# A minibinder against a bacterial YdhG-like domain-containing protein

A loop methionine sits at the heart of this binding site, offering a flexible, oily surface to a partner. It belongs to our target, a bacterial YdhG-like domain-containing protein, and a 91-residue minibinder lays its fifth helix across it.

Target sequence: MEYNASSPEDYISQLPEERRPIIEKLRAVIKENLPDGFAEAAGYGIEYMVPHELYPPGYHVTPEQPLPFMSIASQKNHIALYHMGIYMKPELLSWFRGEYPMHMKTKLDMGKSCIRFRPSGAIPYELLGELSSKLTAAEYIQLYEREIAQMKNR

Starting binder: MVLEDAIELLKEEKKKLSKEDAKYVQNFIDFLEEKIKEGLSDADVNKEVTKELKEIVKKNPKSADAILNVFEESLGLMFYFRPVVIAVKSQ

The predicted pose of the binder on its target:
Amino acid sequence: MEYNASSPEDYISQLPEERRPIIEKLRAVIKENLPDGFAEAAGYGIEYMVPHELYPPGYHVTPEQPLPFMSIASQKNHIALYHMGIYMKPELLSWFRGEYPMHMKTKLDMGKSCIRFRPSGAIPYELLGELSSKLTAAEYIQLYEREIAQMKNR
Amino acid sequence: MVLEDAIELLKEEKKKLSKEDAKYVQNFIDFLEEKIKEGLSDADVNKEVTKELKEIVKKNPKSADAILNVFEESLGLMFYFRPVVIAVKSQ
Repeated sequence: MEYNASSPEDYISQLPEERRPIIEKLRAVIKENLPDGFAEAAGYGIEYMVPHELYPPGYHVTPEQPLPFMSIASQKNHIALYHMGIYMKPELLSWFRGEYPMHMKTKLDMGKSCIRFRPSGAIPYELLGELSSKLTAAEYIQLYEREIAQMKNR
Repeated sequence: MVLEDAIELLKEEKKKLSKEDAKYVQNFIDFLEEKIKEGLSDADVNKEVTKELKEIVKKNPKSADAILNVFEESLGLMFYFRPVVIAVKSQ
């Protein structure tokens, strides 16, 4: 099944029935915690970005696209949360790693920007909601611009 | 360019793989080089890369994982290939 959805509701409707409540709950928790300024859209998941109205340059590689921030997706073996800012701010990464064992008994399964959960296991919705609150759009823009400036100096 | 950066990293990753896995990575490098020559929009490149990488997942999952890991190696690659990574992993 193709997950290139036209809306968050359309994305959720295309998921296997057992995955829908998980993504619905993640979406709800993010909505409750996400600071003002970010926009929500869908594609291969539910995506959160800084709209061009707030950051006109957009993404430096593809300026026609708004600056991506977060996404949630149901994947073959995982529920994934992508957070583009967590590796831009060492304090945020350290906070998340420190908090994880207070919510979960499982080992943290994390890539560079992706946090993965087994669909059949516990998901720390409260922790992920709190993570979603940690960067305002303005703060994320500043971190992003610092990162792209550093990339140009290499 | 992002695509050229990806190619450089894939060439290094290829050196760490078996002959069989490296063959799939090399074919993917050749594919990216062709997309650079075609002058496609970034959206069209992402669509073509998604199709290609989904086929590699079916044929040689180890090489597909290696390619995906390269896409997450730097912030620039993560931003450019984020839709590809999500689409390929969301089967």

All structures and outcomes here are computed rather than measured, with each effect judged by comparing predicted interfaces.

That methionine is target Met84, and binder Met78, Phe79 and Arg82 gather around it. Farther along helix 5, binder Ile86 rests against target Tyr44 and Tyr82. Every replacement is made in the binder, and each variant is built on and compared with the baseline, the best design so far.

## Helix 5 and its neighbours

Q: True or false: the Y80E and S90D variant is predicted to bind less tightly than the baseline.

A: True, so it is set aside. Binder Tyr80 only brushes target Tyr59 and Val61, while binder Ser90 grazes the area around target Tyr44 and Gln75. With both made acidic, the binder cannot be placed reliably. Stripping water from the new charges may be costly, but neither can be blamed alone.

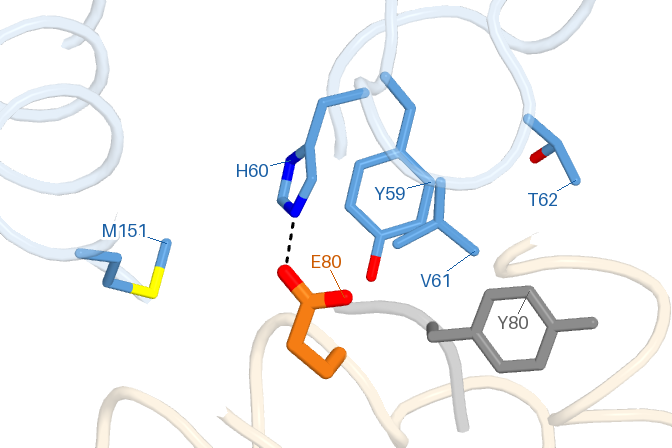
Y80E near target Tyr59 and Val61, with the old side chain gray, the new one orange and target residues blue. Only one of the repeated predictions is pictured each time, with dashes for its possible hydrogen bonds; the text follows the consensus of the predictions, so the two can differ.

Q: How would binding shift if the binder took on K54R and K89Q?

A: It would probably not shift. On helix 3, binder Arg54 just reaches target Tyr44, where lysine has no steady contact. Binder Lys89 lies against target Gln75, near the like charge of Arg116; glutamine instead hydrogen-bonds to target Tyr82. The exchange brings no net advantage, and the baseline stays.

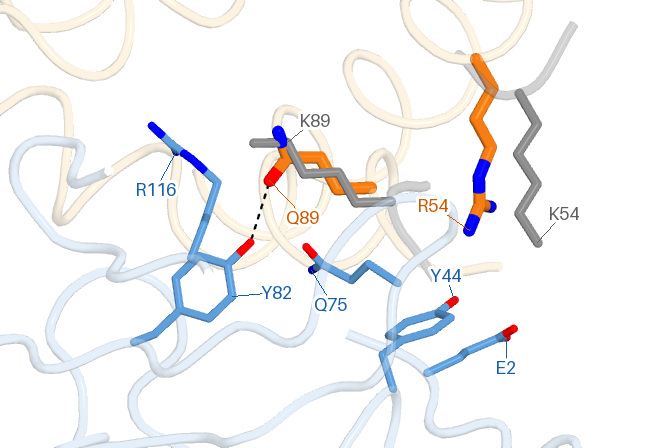
K89Q and K54R with target Tyr44, Gln75, Tyr82 and Arg116.

Q: How is binding affected by E72M?

A: Negatively, in the prediction. Binder Glu72, on helix 4, lightly touches target Tyr82 and Lys112, and the methionine variant has no dependable placement. The acid may matter because it complements that lysine's positive charge.

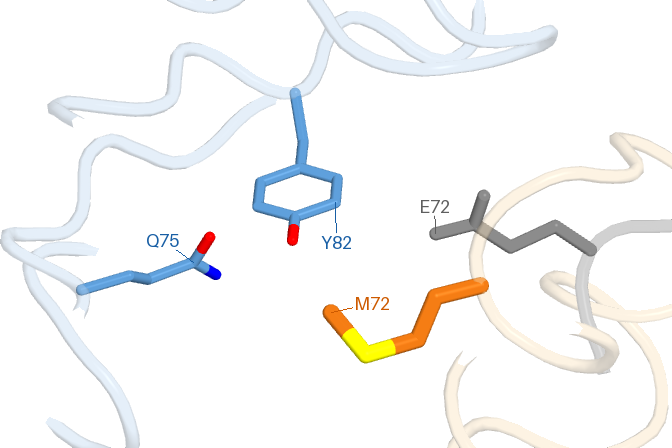
E72M beside target Gln75 and Tyr82.

## Facing the target's strands

Q: Does V85M leave binding unchanged?

A: Yes, predicted binding is about the same, and valine stays. Binder Val85, on helix 5, skims target Tyr82, and the longer, flexible methionine does no more.

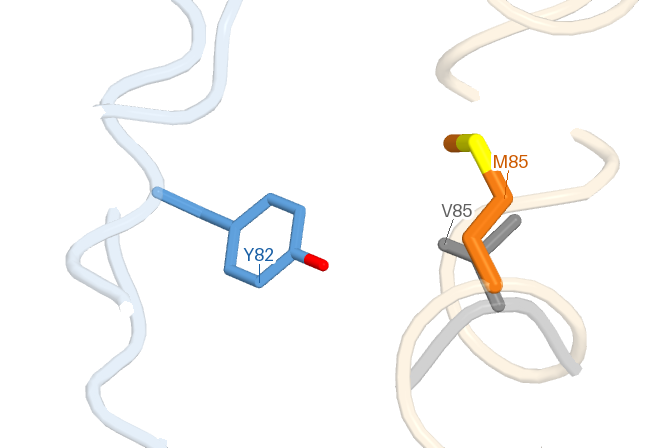
V85M next to target Tyr82.

Q: Does binding survive K89S intact?

A: Yes, it is modelled as essentially intact. Serine keeps the lysine's contact with target Gln75 while removing a positive charge near target Arg116. Since nothing is gained, that repulsion seems a minor burden, and the baseline stands.

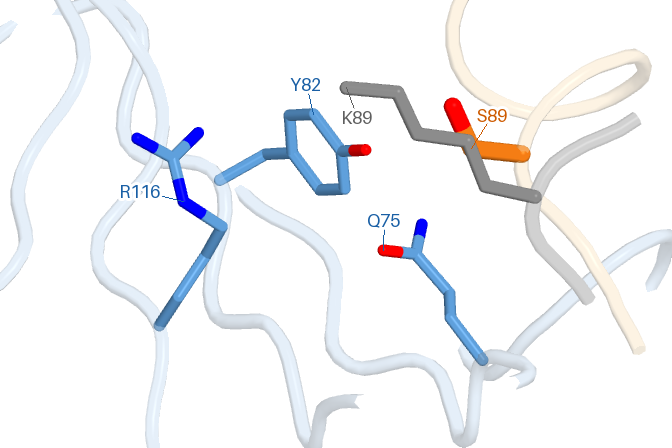
K89S among target Gln75, Tyr82 and Arg116.

Q: True or false: the G76Q and I86K variant binds less tightly than the baseline.

A: True, far less tightly by prediction, with no trustworthy pose. In the baseline, binder Gly76 grazes target Met151, and binder Ile86 nestles against target Tyr44 and Tyr82. Lysine could bury a charge there, or glutamine could crowd the space glycine leaves; this pair cannot tell us which.

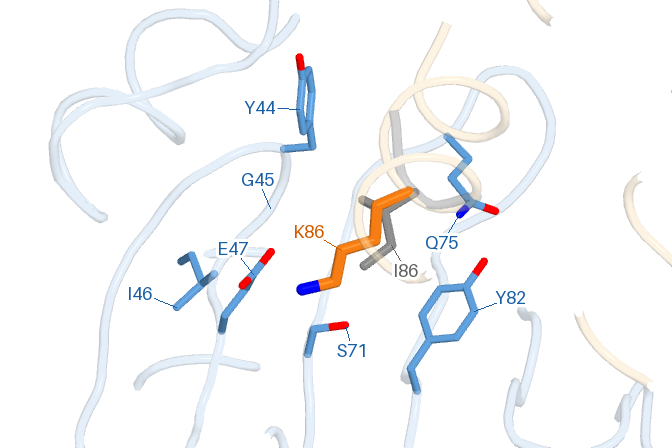
I86K, laid onto the baseline pose, near target Tyr44, Glu47 and Tyr82.

Q: How would binding shift with V85W?

A: It would likely weaken sharply. Valine's light touch on target Tyr82 gives way to an uncertain placement of the binder. Since methionine is tolerated here, tryptophan's rigid bulk is the plausible problem.

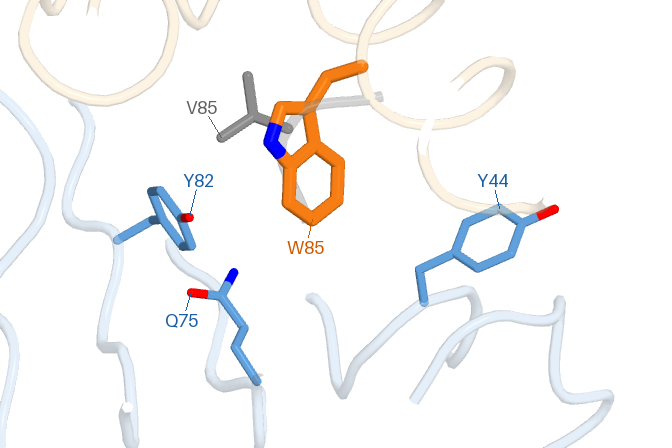
V85W with target Tyr44, Gln75 and Tyr82.

Q: How is binding affected by I86V?

A: It is predicted to suffer, and no reliable pose emerges. Valine is just one carbon smaller than isoleucine, which suggests that the space against target Tyr44 and Tyr82 needs filling closely.

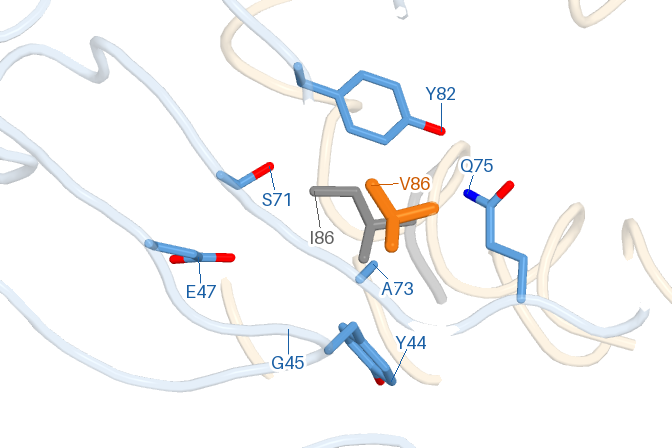
I86V facing target Tyr44, Ala73 and Tyr82.

## The central patch and its flanks

Q: Does M78R leave binding unchanged?

A: No, computed binding drops steeply. Binder Met78 lies against target Met84 and Ser113, whereas the arginine variant finds no convincing position. A charged tip probably suits this partly oily surface poorly.

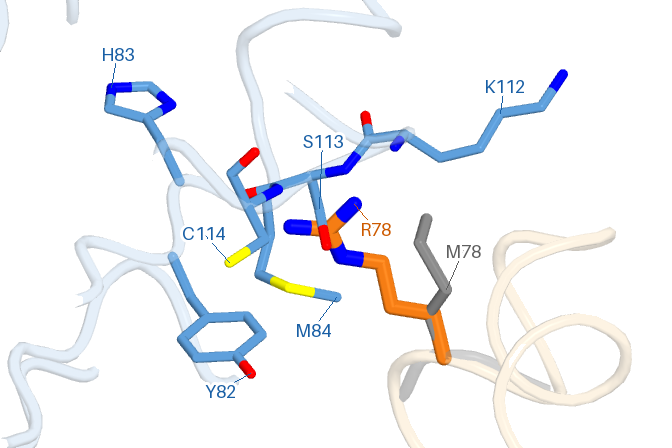
M78R, laid onto the baseline pose, with target Tyr82, Met84, Lys112 and Ser113.

Q: Does binding survive V85F with K89S intact?

A: No, it is expected to weaken. Binder Phe85 presses on target Tyr82 and binder Glu72 gains contact with target Lys112, but binder Ser89 only skims target Gln75, Lys76 and Tyr82. K89S alone is neutral, so suspicion falls on the ring or the combination. Added contact need not mean a better fit.

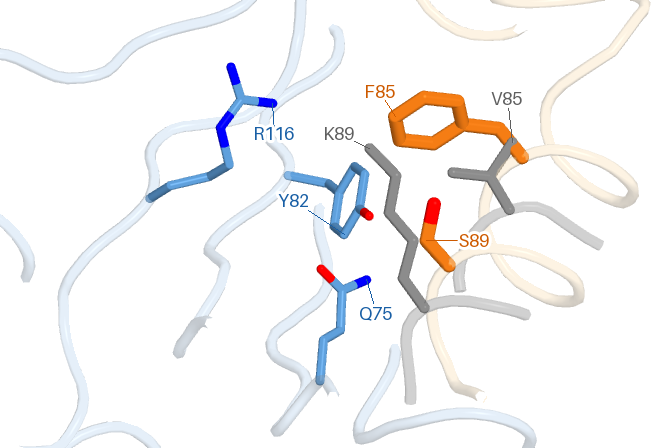
K89S and V85F beside target Gln75, Tyr82 and Arg116.

Q: True or false: the E72R and S90E variant binds less tightly than the baseline.

A: True, as modelled, and its placement is uncertain. One replacement reverses a charge beside target Lys112, and the other puts a longer, acidic side chain where serine grazes target Tyr44 and Gln75. Either could be responsible.

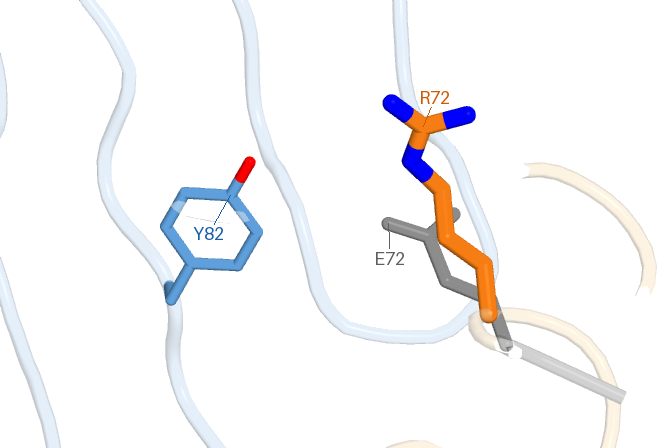
E72R, laid onto the baseline pose, near target Tyr82.

Q: How would binding shift if the binder took on E72R and F79H?

A: It would likely weaken, and the binder sits differently. Binder Phe79 lies against target Met84, Met88 and Tyr144; histidine instead meets target Tyr59 and Pro68 and hydrogen-bonds to Gln65. Binder Arg72 forms a backbone hydrogen bond with target Tyr82. Leaving the oily patch may be the cost, though the replacements are not tested separately.

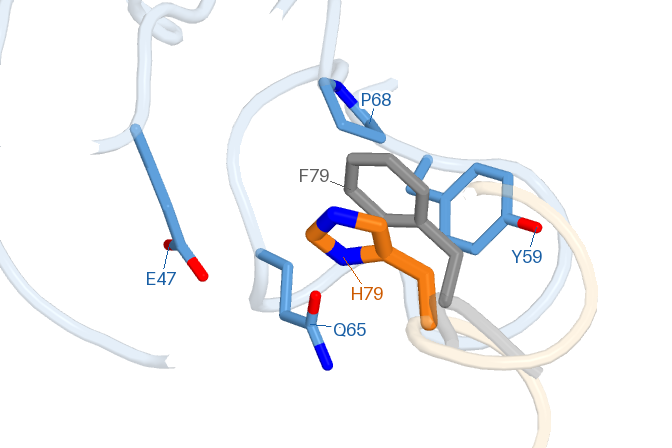
F79H with target Tyr59, Gln65 and Pro68, the old binder laid onto the new pose.

Q: How is binding affected by K89R?

A: Very positively, in the prediction, and this variant becomes the baseline. Arginine still rests on target Gln75, but the close approach to target Arg116 is gone. Elsewhere, binder Ala43 meets target Thr62, binder Glu73 gains a backbone hydrogen bond with target Lys112, and binder Phe79 reaches target Glu147. Charge relief alone is an unlikely explanation, because serine offers that too. Arginine may let the whole binder settle better.

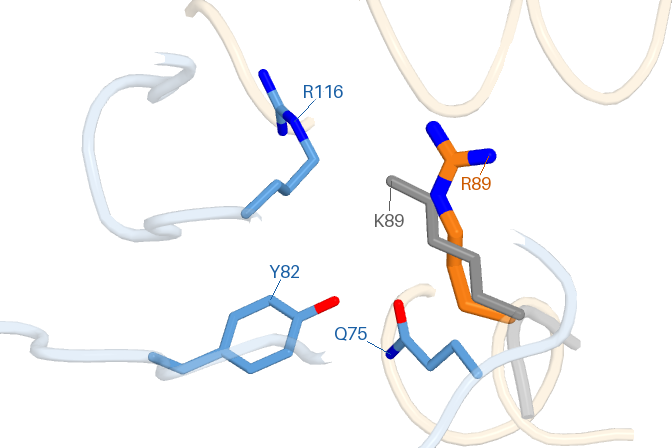
K89R among target Gln75, Tyr82 and Arg116.

## Helix 1

Q: Does V2T leave binding unchanged?

A: Yes, roughly unchanged as computed. Neither valine nor the more polar threonine keeps contact with the target from this end of the chain, and the replacement is not kept.

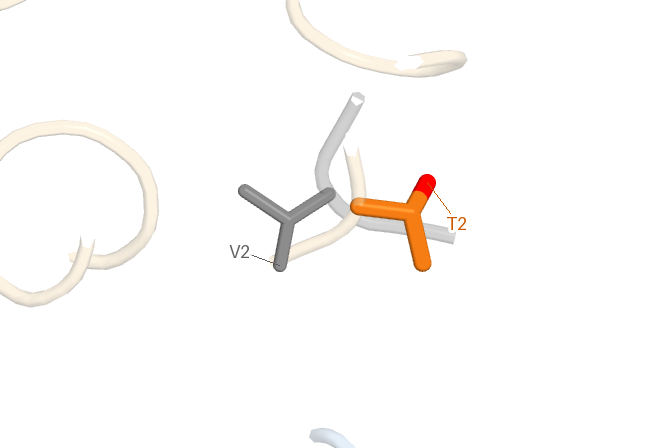
V2T, with no target residue close enough to draw.

## Between the target's loops and helices

Q: Does binding survive S74N with F79L intact?

A: Yes, and it is predicted to improve, so both join the baseline. In a binder loop, Asn74 brushes target Lys112 just as serine does. Binder Leu79 keeps the ring's contacts with target Met84, Met88 and Tyr144 and the backbone hydrogen bond with Tyr59, while trading target Glu147 for Met151.

Binder Glu73 also gains a salt bridge with target Lys112, binder Tyr80 a backbone hydrogen bond with target Tyr59, and binder Ser90 a hydrogen bond with target Gln75. Leucine may fit the methionine-rich surface better, but the credit belongs to the pair.

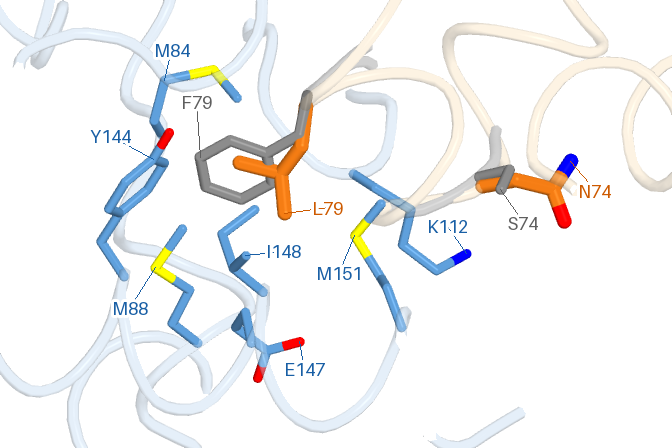
F79L and S74N with target Met84, Met88, Lys112, Tyr144 and Met151.

Q: True or false: the Y80I variant binds less tightly than the baseline.

A: False; predicted binding is roughly equal, and tyrosine stays. Isoleucine retains the backbone bond with target Tyr59 and the contact with Val61, adding target His60 and Met151. Binder Leu79 gains target His60 and Ile148 but loses Met88, while binder Ala43 lets go of target Val61 and Thr62. Gains and losses appear to cancel.

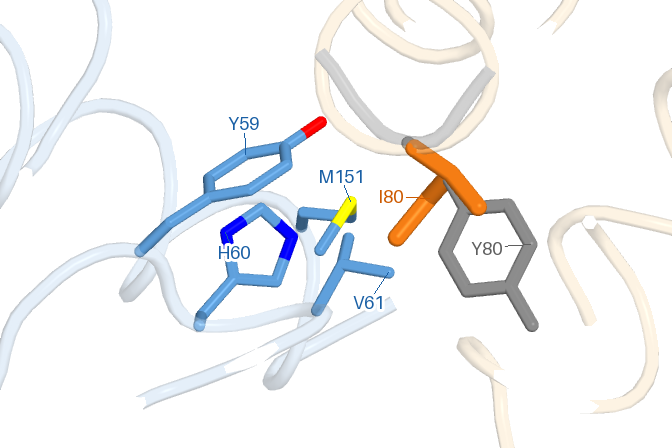
Y80I beside target Tyr59, His60, Val61 and Met151.

Q: How would binding shift with N46L and Y80H?

A: It would probably not shift, so neither is kept. On helix 3, binder Leu46 turns a glancing touch on target Val61 into packing, and binder His80 preserves the tyrosine's contacts. Perhaps offsetting this, binder Ala43 loses target Val61 and Thr62, and binder Glu73 loses its salt bridge.

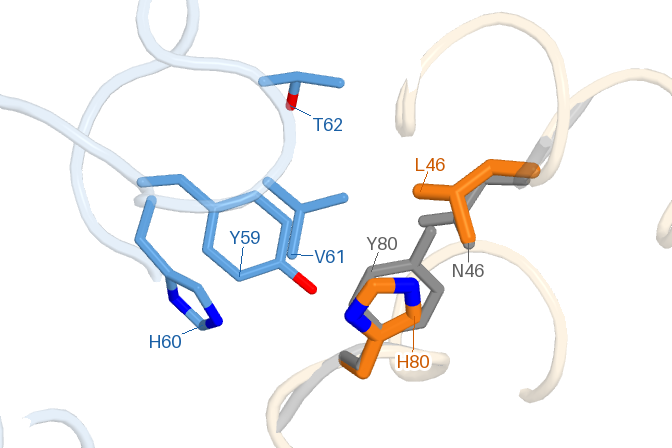
Y80H and N46L near target Tyr59, Val61 and Thr62.

Q: How is binding affected by Y80F?

A: Hardly at all, by prediction, and the baseline holds. Without the hydroxyl, the residue still contacts target Val61 and keeps its backbone bond with Tyr59, so that group seems dispensable. Binder Ala43 loses its backbone bond with target Val61, and binder Leu79 its contact with target Met88, at no evident cost.

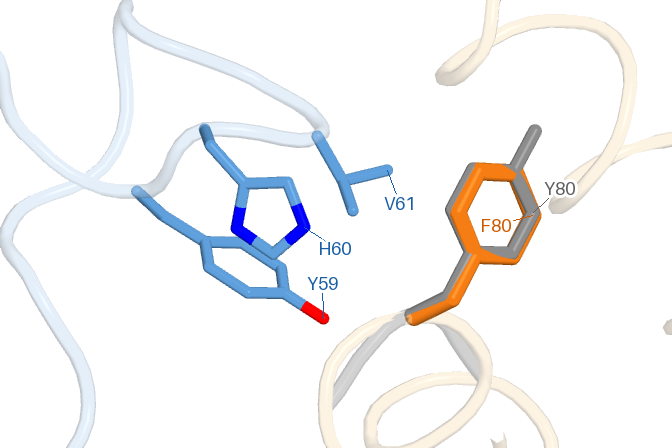
Y80F against target Tyr59, His60 and Val61.

## The whole interface

The best design carries S74N, F79L and K89R. Its interface is modelled with confidence, and its predicted binding is far better than that of the starting binder.

Final binder: MVLEDAIELLKEEKKKLSKEDAKYVQNFIDFLEEKIKEGLSDADVNKEVTKELKEIVKKNPKSADAILNVFEENLGLMLYFRPVVIAVRSQ

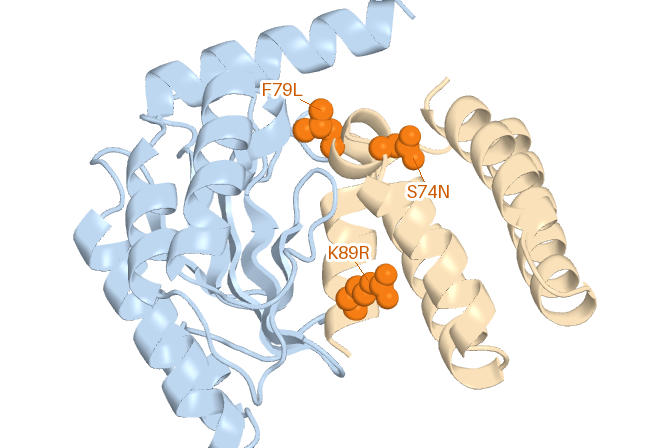
The final complex, with the target pale blue, the binder pale orange and the S74N, F79L and K89R side chains as orange spheres.

The predictions favor a helix with a closely fitted hydrophobic face. Binder Met78 and Leu79 cover the patch around target Met84, binder Leu75 meets target Tyr87 and Glu147, and binder Ile86 fills the space by target Tyr44 and Tyr82.

Around that face they favor complementary polar groups. Binder Arg82 pairs with target Glu47, while binder Glu72 and Glu73 pair with target Arg116 and Lys112, respectively. Arginine is the preferred residue among those tried at binder position 89, and binder Ser90 hydrogen-bonds to target Tyr44 and Gln75. Binder position 80 is permissive, accepting tyrosine, isoleucine, histidine or phenylalanine.

On the binder, the predictions argue against arginine at 78, aromatic bulk at 85, shrinking Ile86 and giving up the acid at 72. Acids at 80 or 90, lysine at 86, glutamine at 76 and histidine at 79 also look unfavorable, though that evidence comes only from paired replacements.